The starting design is a 126-residue nanobody that sits against the thiol-disulfide oxidoreductase YkuV using all three of its CDR loops. Every structure and outcome here is a prediction, with no measured affinity behind it.

Target sequence: MKLRQPMPELTGEKAWLNGEVTREQLIGEKPTLIHFWSISCHLCKEAMPQVNEFRDKYQDQLNVVAVHMPRSEDDLDPGKIKETAAEHDITQPIFVDSDHALTDAFENEYVPAYYVFDKTGQLRHFQAGGSGMKMLEKRVNRVLAETE

Starting nanobody: QVQLVESGGGLVQPGGSLRLSCAASGSSFRFRIMGWYRQAPGKQRELVAHITGRGRTKYADSVKGRFTISRDNAKNTVYLQMNSLKPEDTAVYYCNERPRWGDGGKDDPDDKYASWGQGTQVTVSS

Folding the sequences together gives this model.
Amino acid sequence: MKLRQPMPELTGEKAWLNGEVTREQLIGEKPTLIHFWSISCHLCKEAMPQVNEFRDKYQDQLNVVAVHMPRSEDDLDPGKIKETAAEHDITQPIFVDSDHALTDAFENEYVPAYYVFDKTGQLRHFQAGGSGMKMLEKRVNRVLAETE
Amino acid sequence: QVQLVESGGGLVQPGGSLRLSCAASGSSFRFRIMGWYRQAPGKQRELVAHITGRGRTKYADSVKGRFTISRDNAKNTVYLQMNSLKPEDTAVYYCNERPRWGDGGKDDPDDKYASWGQGTQVTVSS
């Protein structure tokens, strides 16, 4: 995705875990963090405590949505996805992207990956890999300051 | 490890057509980004086209409108239909599988997990 492109519709899921959300519900009042992860992704799991900290710290100011992006057939097991999400305290809505519908709509090639949208649903920041959580927080805070 | 075998290269006149095929081994083909690259003598290898598991495509500007990448996930095969061939298209064409990420981009760049075929020669000449 390019900066300022609109958030794709959140459709084509195999399932939702922890409730479901629509793009319409995410746009208007709050910025949104959408993050891609996989049950086979070690760096995703190592970074998850910091994602959870953002979710909890900014819960009234920031929407957080997880996308499970499989990398192989072994990543498709619904029981493993649910179990791993629980083990890592991923309590936000999880779009289960078993067919890569949302992966392709985002043009996402990596896990972990993080997409920050402003309250109008425009992309303001993208980063991939496990080592940028301080930068992610800076970009989230910048977008949060703009909505005040 | 994925193995990739290209076929369909050959000698063709300017304005002609060829269809390249690449058979991929292994499981999980439908989740992989597949591509065609080419390398002419004395030049760097360059992207020609790539295609996602669901069929989203990207092309180099030099081949847009003339080349079409496609895939058959049931056969683990990716194709390159090359129309309106020019002498400048003369190169060895390589099938490539771009890595999906294992543990992301910290210190594990995509080249470590990339797979390449051995190539097939395309020659466009009178």

Numbering runs sequentially along each chain, without an antibody scheme. CDR1 lies against the target's Pro70 to Glu73, CDR2 meets its Asp99 to Glu107, and CDR3 reaches its Leu43, Arg71, Glu109 and Tyr110. Mutations are always in the binder, and each variant is made from and compared with the reference, the best design so far.

## Variant 1

Q: Lys112 in CDR3 has no steady target contact. What does the charge reversal K112E do?

A: It scores level with the reference and is not kept. Glu112 finds no partner either, which probably makes the charge unimportant. Binder Gly102 gains a backbone hydrogen bond to target Val111, without evident benefit.

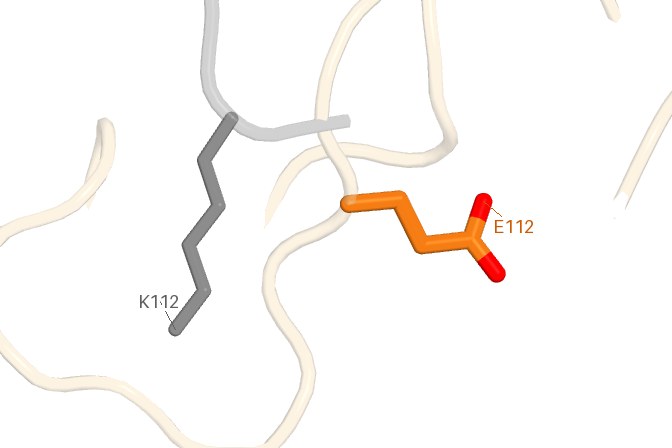
K112E, with no target residue near enough to draw; close-ups show old side chains in gray, new ones in orange and target residues in blue. The close-ups each come from a single predicted structure, whose polar contacts are dashed; the text goes by what most predictions agree on, which may be fewer bonds.

## Variant 2

Q: In CDR1, Arg30 forms a salt bridge with target Glu73, and Phe31 packs against target Pro70, Arg71, Ser72, Glu73, Leu76 and His100. In CDR3, Asp103 touches target Leu43. How do R30G, F31Y and D103G fare together?

A: The variant scores below the reference and has no reliable pose. The missing charge or the added hydroxyl could be responsible, but the three mutations cannot be separated.

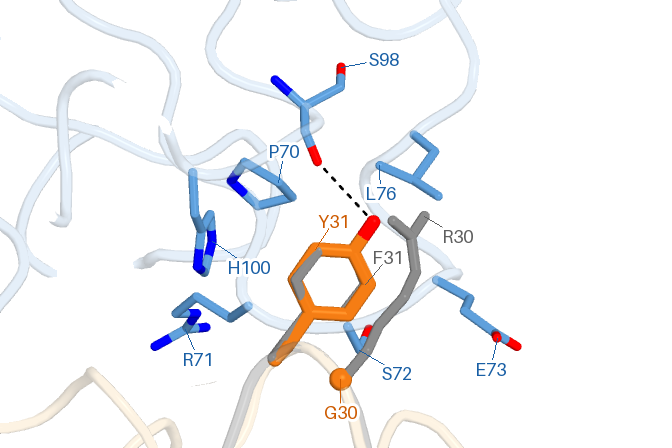
F31Y and R30G beside target Pro70 to Glu73, Leu76 and His100.

## Variant 3

Q: Ser28 in CDR1 rests on target Ser72 and hydrogen-bonds to the backbone of Glu73. What if S28P joins R30I and F31M, which replace the salt bridge and the aromatic ring?

A: The predicted loss is large, and the binder cannot be placed with confidence. Removing two polar side chains and the ring together probably leaves CDR1 little to hold on with.

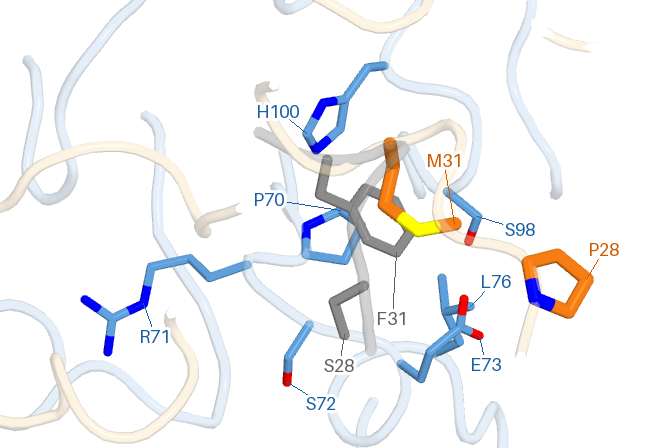
F31M and S28P near target Pro70 to Glu73 and Leu76.

## Variant 4

Q: Gly105 in CDR3 only grazes target Gly129. Does G105P make a difference?

A: Predicted binding is essentially unchanged, so the reference stays. Pro105 brushes target Tyr110, Ala128 and Gly129, perhaps too lightly to matter, while binder Arg100 leaves target Arg71.

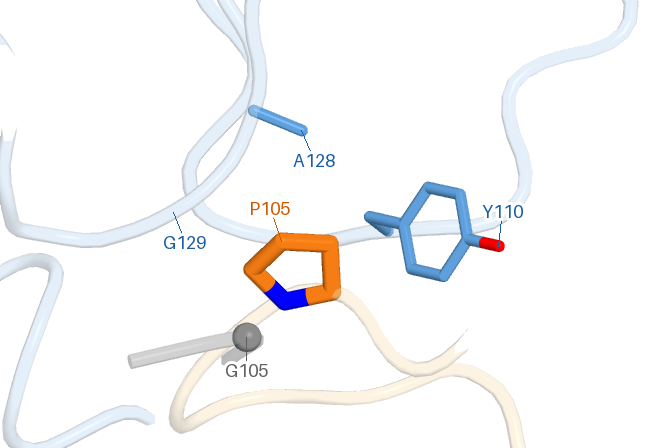
G105P with target Tyr110, Ala128 and Gly129.

## Variant 5

Q: Phe31 fills the patch between target Pro70, Leu76 and His100. What happens with F31I alone?

A: The variant is predicted to bind far more weakly, and its pose is uncertain. Isoleucine is hydrophobic too, so the patch seems to need the reach and flat face of the ring.

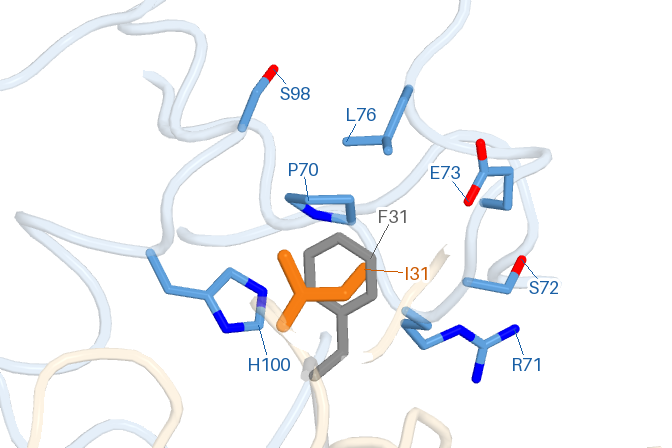
F31I among target Pro70 to Glu73, Leu76 and His100.

## Variant 6

Q: Arg30 pairs with target Glu73. What is the effect of R30H?

A: It is predicted to impair binding, and no dependable pose emerges. Histidine is shorter and mostly uncharged at neutral pH, so it probably cannot sustain the salt bridge.

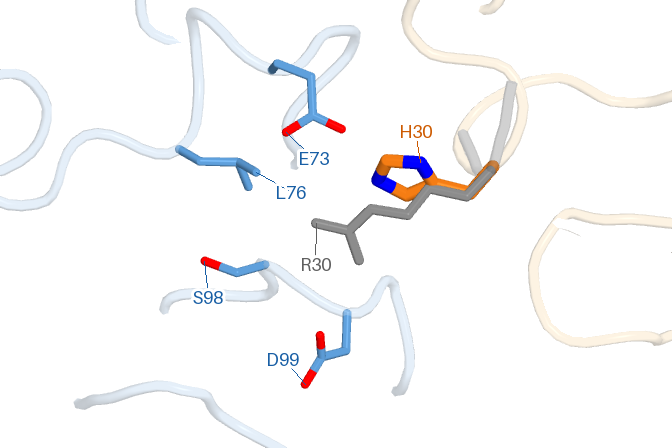
R30H near target Glu73, Leu76, Ser98 and Asp99.

## Variant 7

Q: Arg54 in CDR2 hydrogen-bonds to the backbone of target Asp99 and lies against His100, Ala101 and Asp104. Gly102 in CDR3 has no steady partner. What follows from R54G and G102K, with F31V at the CDR1 ring?

A: A predicted loss follows, with no trustworthy pose. Losing the ring is a plausible cause given F31I, though either of the other mutations may contribute.

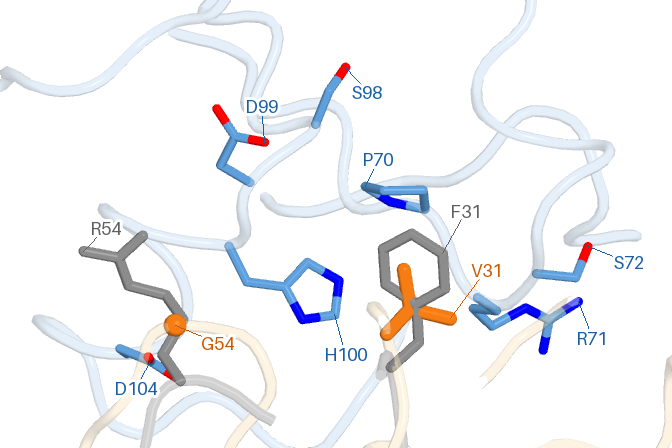
F31V and R54G near target Pro70 to Ser72, Asp99, His100 and Asp104.

## Variant 8

Q: S28K and F31N replace CDR1 residues that touch target Ser72 and Glu73, while G102D adds charge at an unengaged position. How does this combination score?

A: It scores far below the reference, without a settled pose. Small, polar asparagine is probably a poor substitute for phenylalanine, but the variant gives no separate verdict on any position.

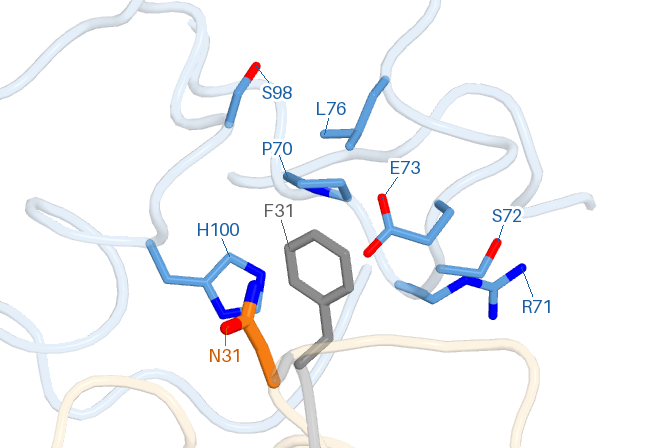
F31N, laid onto the earlier pose, beside target Pro70 to Glu73 and Leu76.

## Variant 9

Q: In CDR3, Trp101 packs against target Tyr110, while Gly104 and Lys106 make no lasting contact. What do W101H, G104P and K106P do?

A: Together they are predicted to improve binding, and the variant becomes the reference. His101 lightly touches target Arg71, Tyr110 and Val111, and neither proline has a steady partner. Binder Arg100 and Gly102 gain backbone hydrogen bonds to target Val111. The prolines may stiffen the loop in a useful shape, though no single mutation can take the credit.

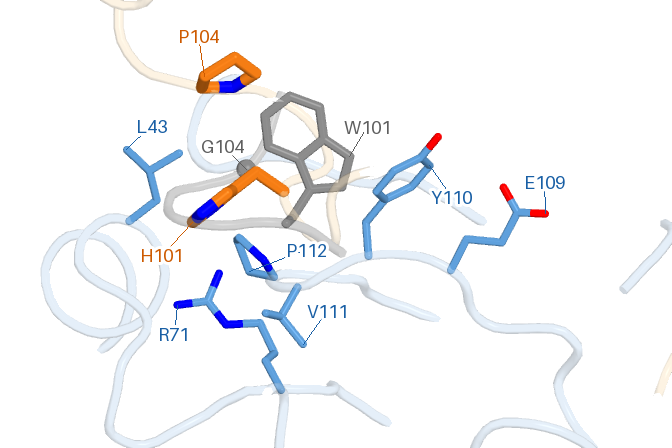
W101H and G104P near target Leu43, Arg71 and Glu109 to Pro112.

## Variant 10

Q: Gly102 now makes a backbone hydrogen bond to target Val111. What comes of giving it a side chain with G102E?

A: The result is a predicted gain, and the mutation is carried forward. Glu102 packs against target Cys41 and Leu43, hydrogen-bonds to the backbone of His42 and Leu43, and forms a salt bridge with Arg71. Its carboxylate likely suits both the backbone NH groups at this helix start and the nearby positive charge. Binder Arg100 gives up target Arg71 and Val111 and gains Thr103.

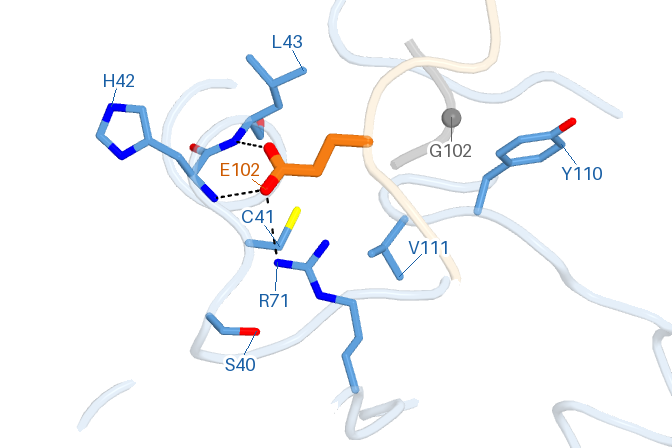
G102E with target Ser40 to Leu43, Arg71, Tyr110 and Val111.

## Variant 11

Q: Glu102 links target Cys41 to Leu43 with Arg71. How does E102T compare?

A: It scores well below the reference. Thr102 merely skims target Arg71 and Val111, and binder His101 loses its hold on target Tyr110 and Val111. A short, neutral side chain apparently cannot span the site or keep the loop seated.

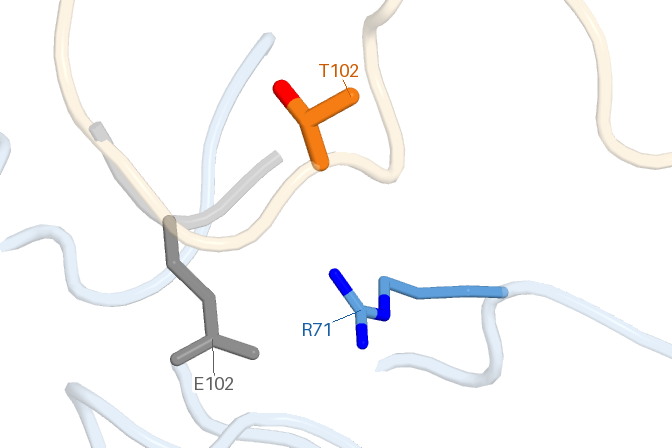
E102T beside target Arg71, with the old binder laid onto the new pose.

## Variant 12

Q: In CDR3, Arg98 pairs with target Glu109. In the current reference, Arg100 forms a salt bridge with target Asp104, hydrogen-bonds to the Asn108 backbone and packs against Met69, His100, Thr103 and Glu109. Pro104 now rests on target Tyr110, Ala128 and Gly129. What about R98L, R100S and P104K?

A: They bring a large predicted loss. Leu98 and Ser100 have no steady contacts, and Lys104 only brushes target Leu43 and Tyr110. Removing two arginines from an acidic surface is a likely cause, though the proline may matter too.

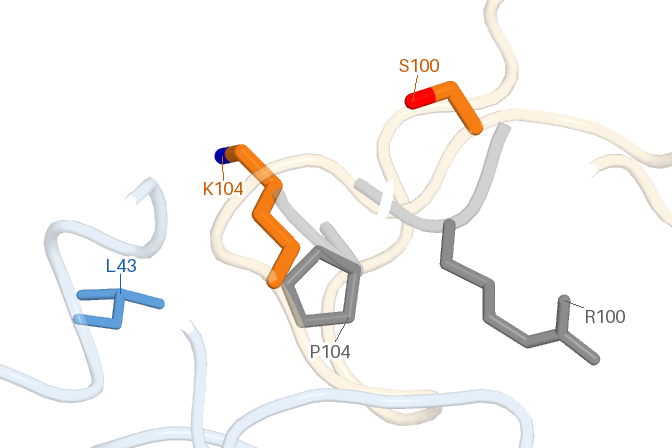
R100S and P104K with target Leu43, the old binder laid onto the new pose.

## Variant 13

Q: Ser28 touches target Ser72 and bonds to the backbone of Glu73. What does S28D do there?

A: The variant is predicted to bind more tightly and becomes the reference. Asp28 keeps both contacts despite sitting near the like charge of target Glu73. Aspartate may accept the backbone hydrogen bond more strongly, but the contacts alone do not explain the gain.

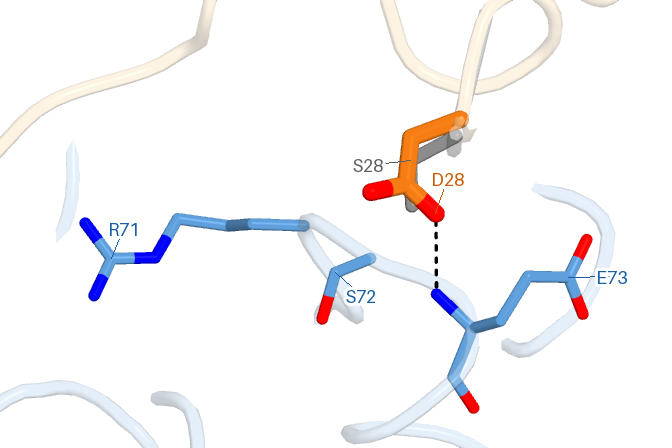
S28D beside target Arg71, Ser72 and Glu73.

## Variant 14

Q: Arg100 engages target Met69, Thr103, Asp104, Asn108 and Glu109. How does R100K, which keeps the charge, fare?

A: It is predicted to impair binding severely. The pose shifts, Lys100 lands on target Ser72, and binder Arg56 loses its salt bridge to target Glu107. Arginine's broad guanidinium group can bond to several partners at once, which lysine probably cannot reproduce.

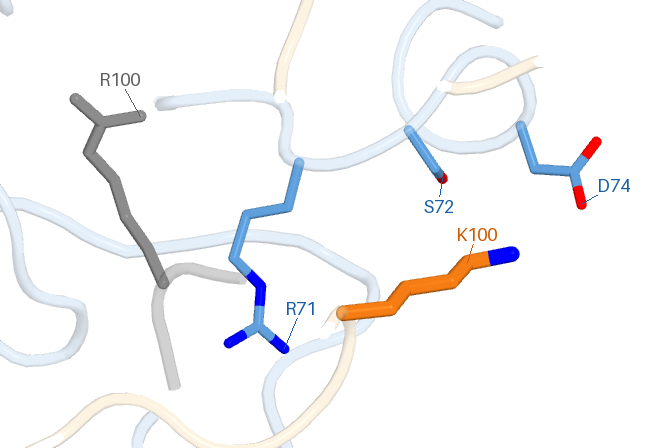
R100K near target Arg71, Ser72 and Asp74, with the old binder laid onto the new pose.

## Variant 15

Q: Gly53 in CDR2 and Asp107 in CDR3 lack steady contacts. What happens when G53S and D107P accompany R100K, at the residue that pairs with target Asp104?

A: The variant scores far below the reference and has no convincing pose. R100K alone could account for this, so little is learned about the other two.

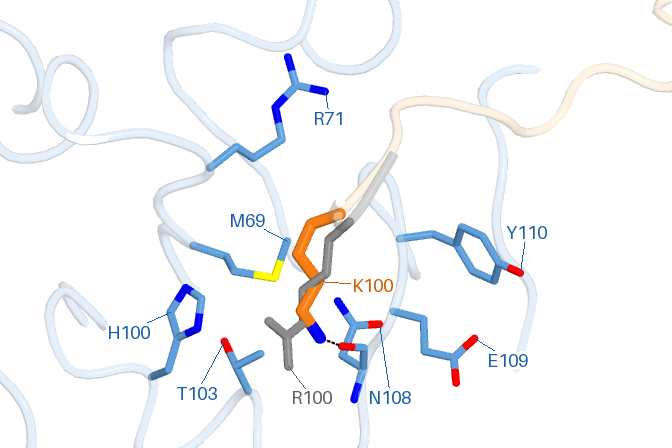
R100K near target Met69, Thr103, Asn108 and Glu109.

## Variant 16

Q: Arg100 also packs against target Met69 and Glu109. What does the hydrophobic mutation R100L give?

A: Another large predicted loss results. Leu100 packs against target Met69, Arg71 and Glu109, but cannot make the bonds to Asp104 and Asn108. Packing alone appears insufficient here.

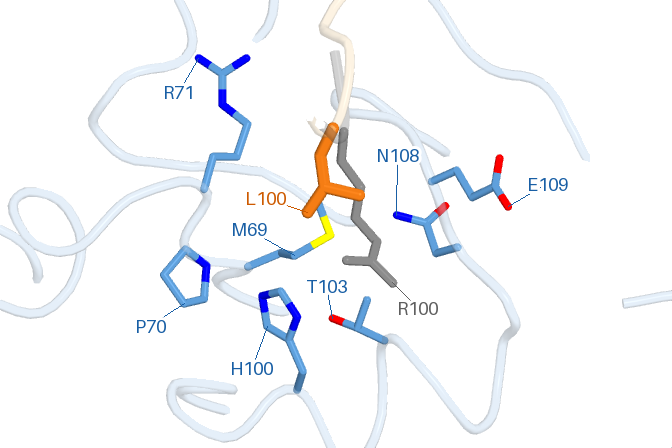
R100L among target Met69 to Arg71, Thr103, Asn108 and Glu109.

## Variant 17

Q: Gly105, now between binder Pro104 and Pro106, has no steady target contact. What does G105P do in this setting?

A: It is predicted to bind more weakly and is dropped. Pro105 packs against target Tyr110, but binder Arg100 loses target Thr103. The same mutation was neutral in the starting loop, so three consecutive prolines may be too restrictive.

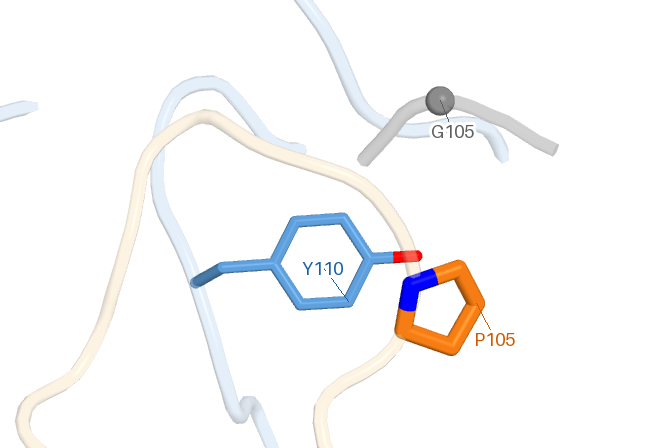
G105P beside target Tyr110, with the old binder laid onto the new pose.

## The final design

The best design is variant 13, carrying S28D, W101H, G102E, G104P and K106P. It scores far above the starting design, and its interface is modelled with confidence.

Final nanobody: QVQLVESGGGLVQPGGSLRLSCAASGSDFRFRIMGWYRQAPGKQRELVAHITGRGRTKYADSVKGRFTISRDNAKNTVYLQMNSLKPEDTAVYYCNERPRHEDPGPDDPDDKYASWGQGTQVTVSS

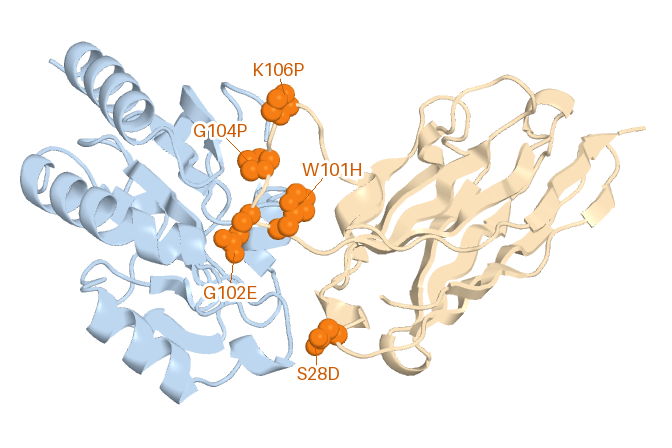
The final complex, with the target pale blue, the binder pale orange and the mutated side chains as orange spheres.

## What the target wants

In CDR1, the predictions favor phenylalanine at 31 against target Pro70, Leu76 and His100, arginine at 30 for target Glu73, and aspartate at 28 beside the Glu73 backbone.

In CDR3, they favor arginine at 100 for target Asp104 and Asn108, and glutamate at 102 between target Leu43 and Arg71. His101, Pro104 and Pro106 are favored as a set, with the first two resting on target Tyr110. Binder Arg54, Arg56 and Arg98 meet the acidic stretch from target Asp99 to Glu109, although none is tested alone.

The predictions argue against replacing Phe31, shortening Arg30 or Glu102, substituting lysine or leucine for Arg100, and putting proline at 105 once both its neighbors are prolines.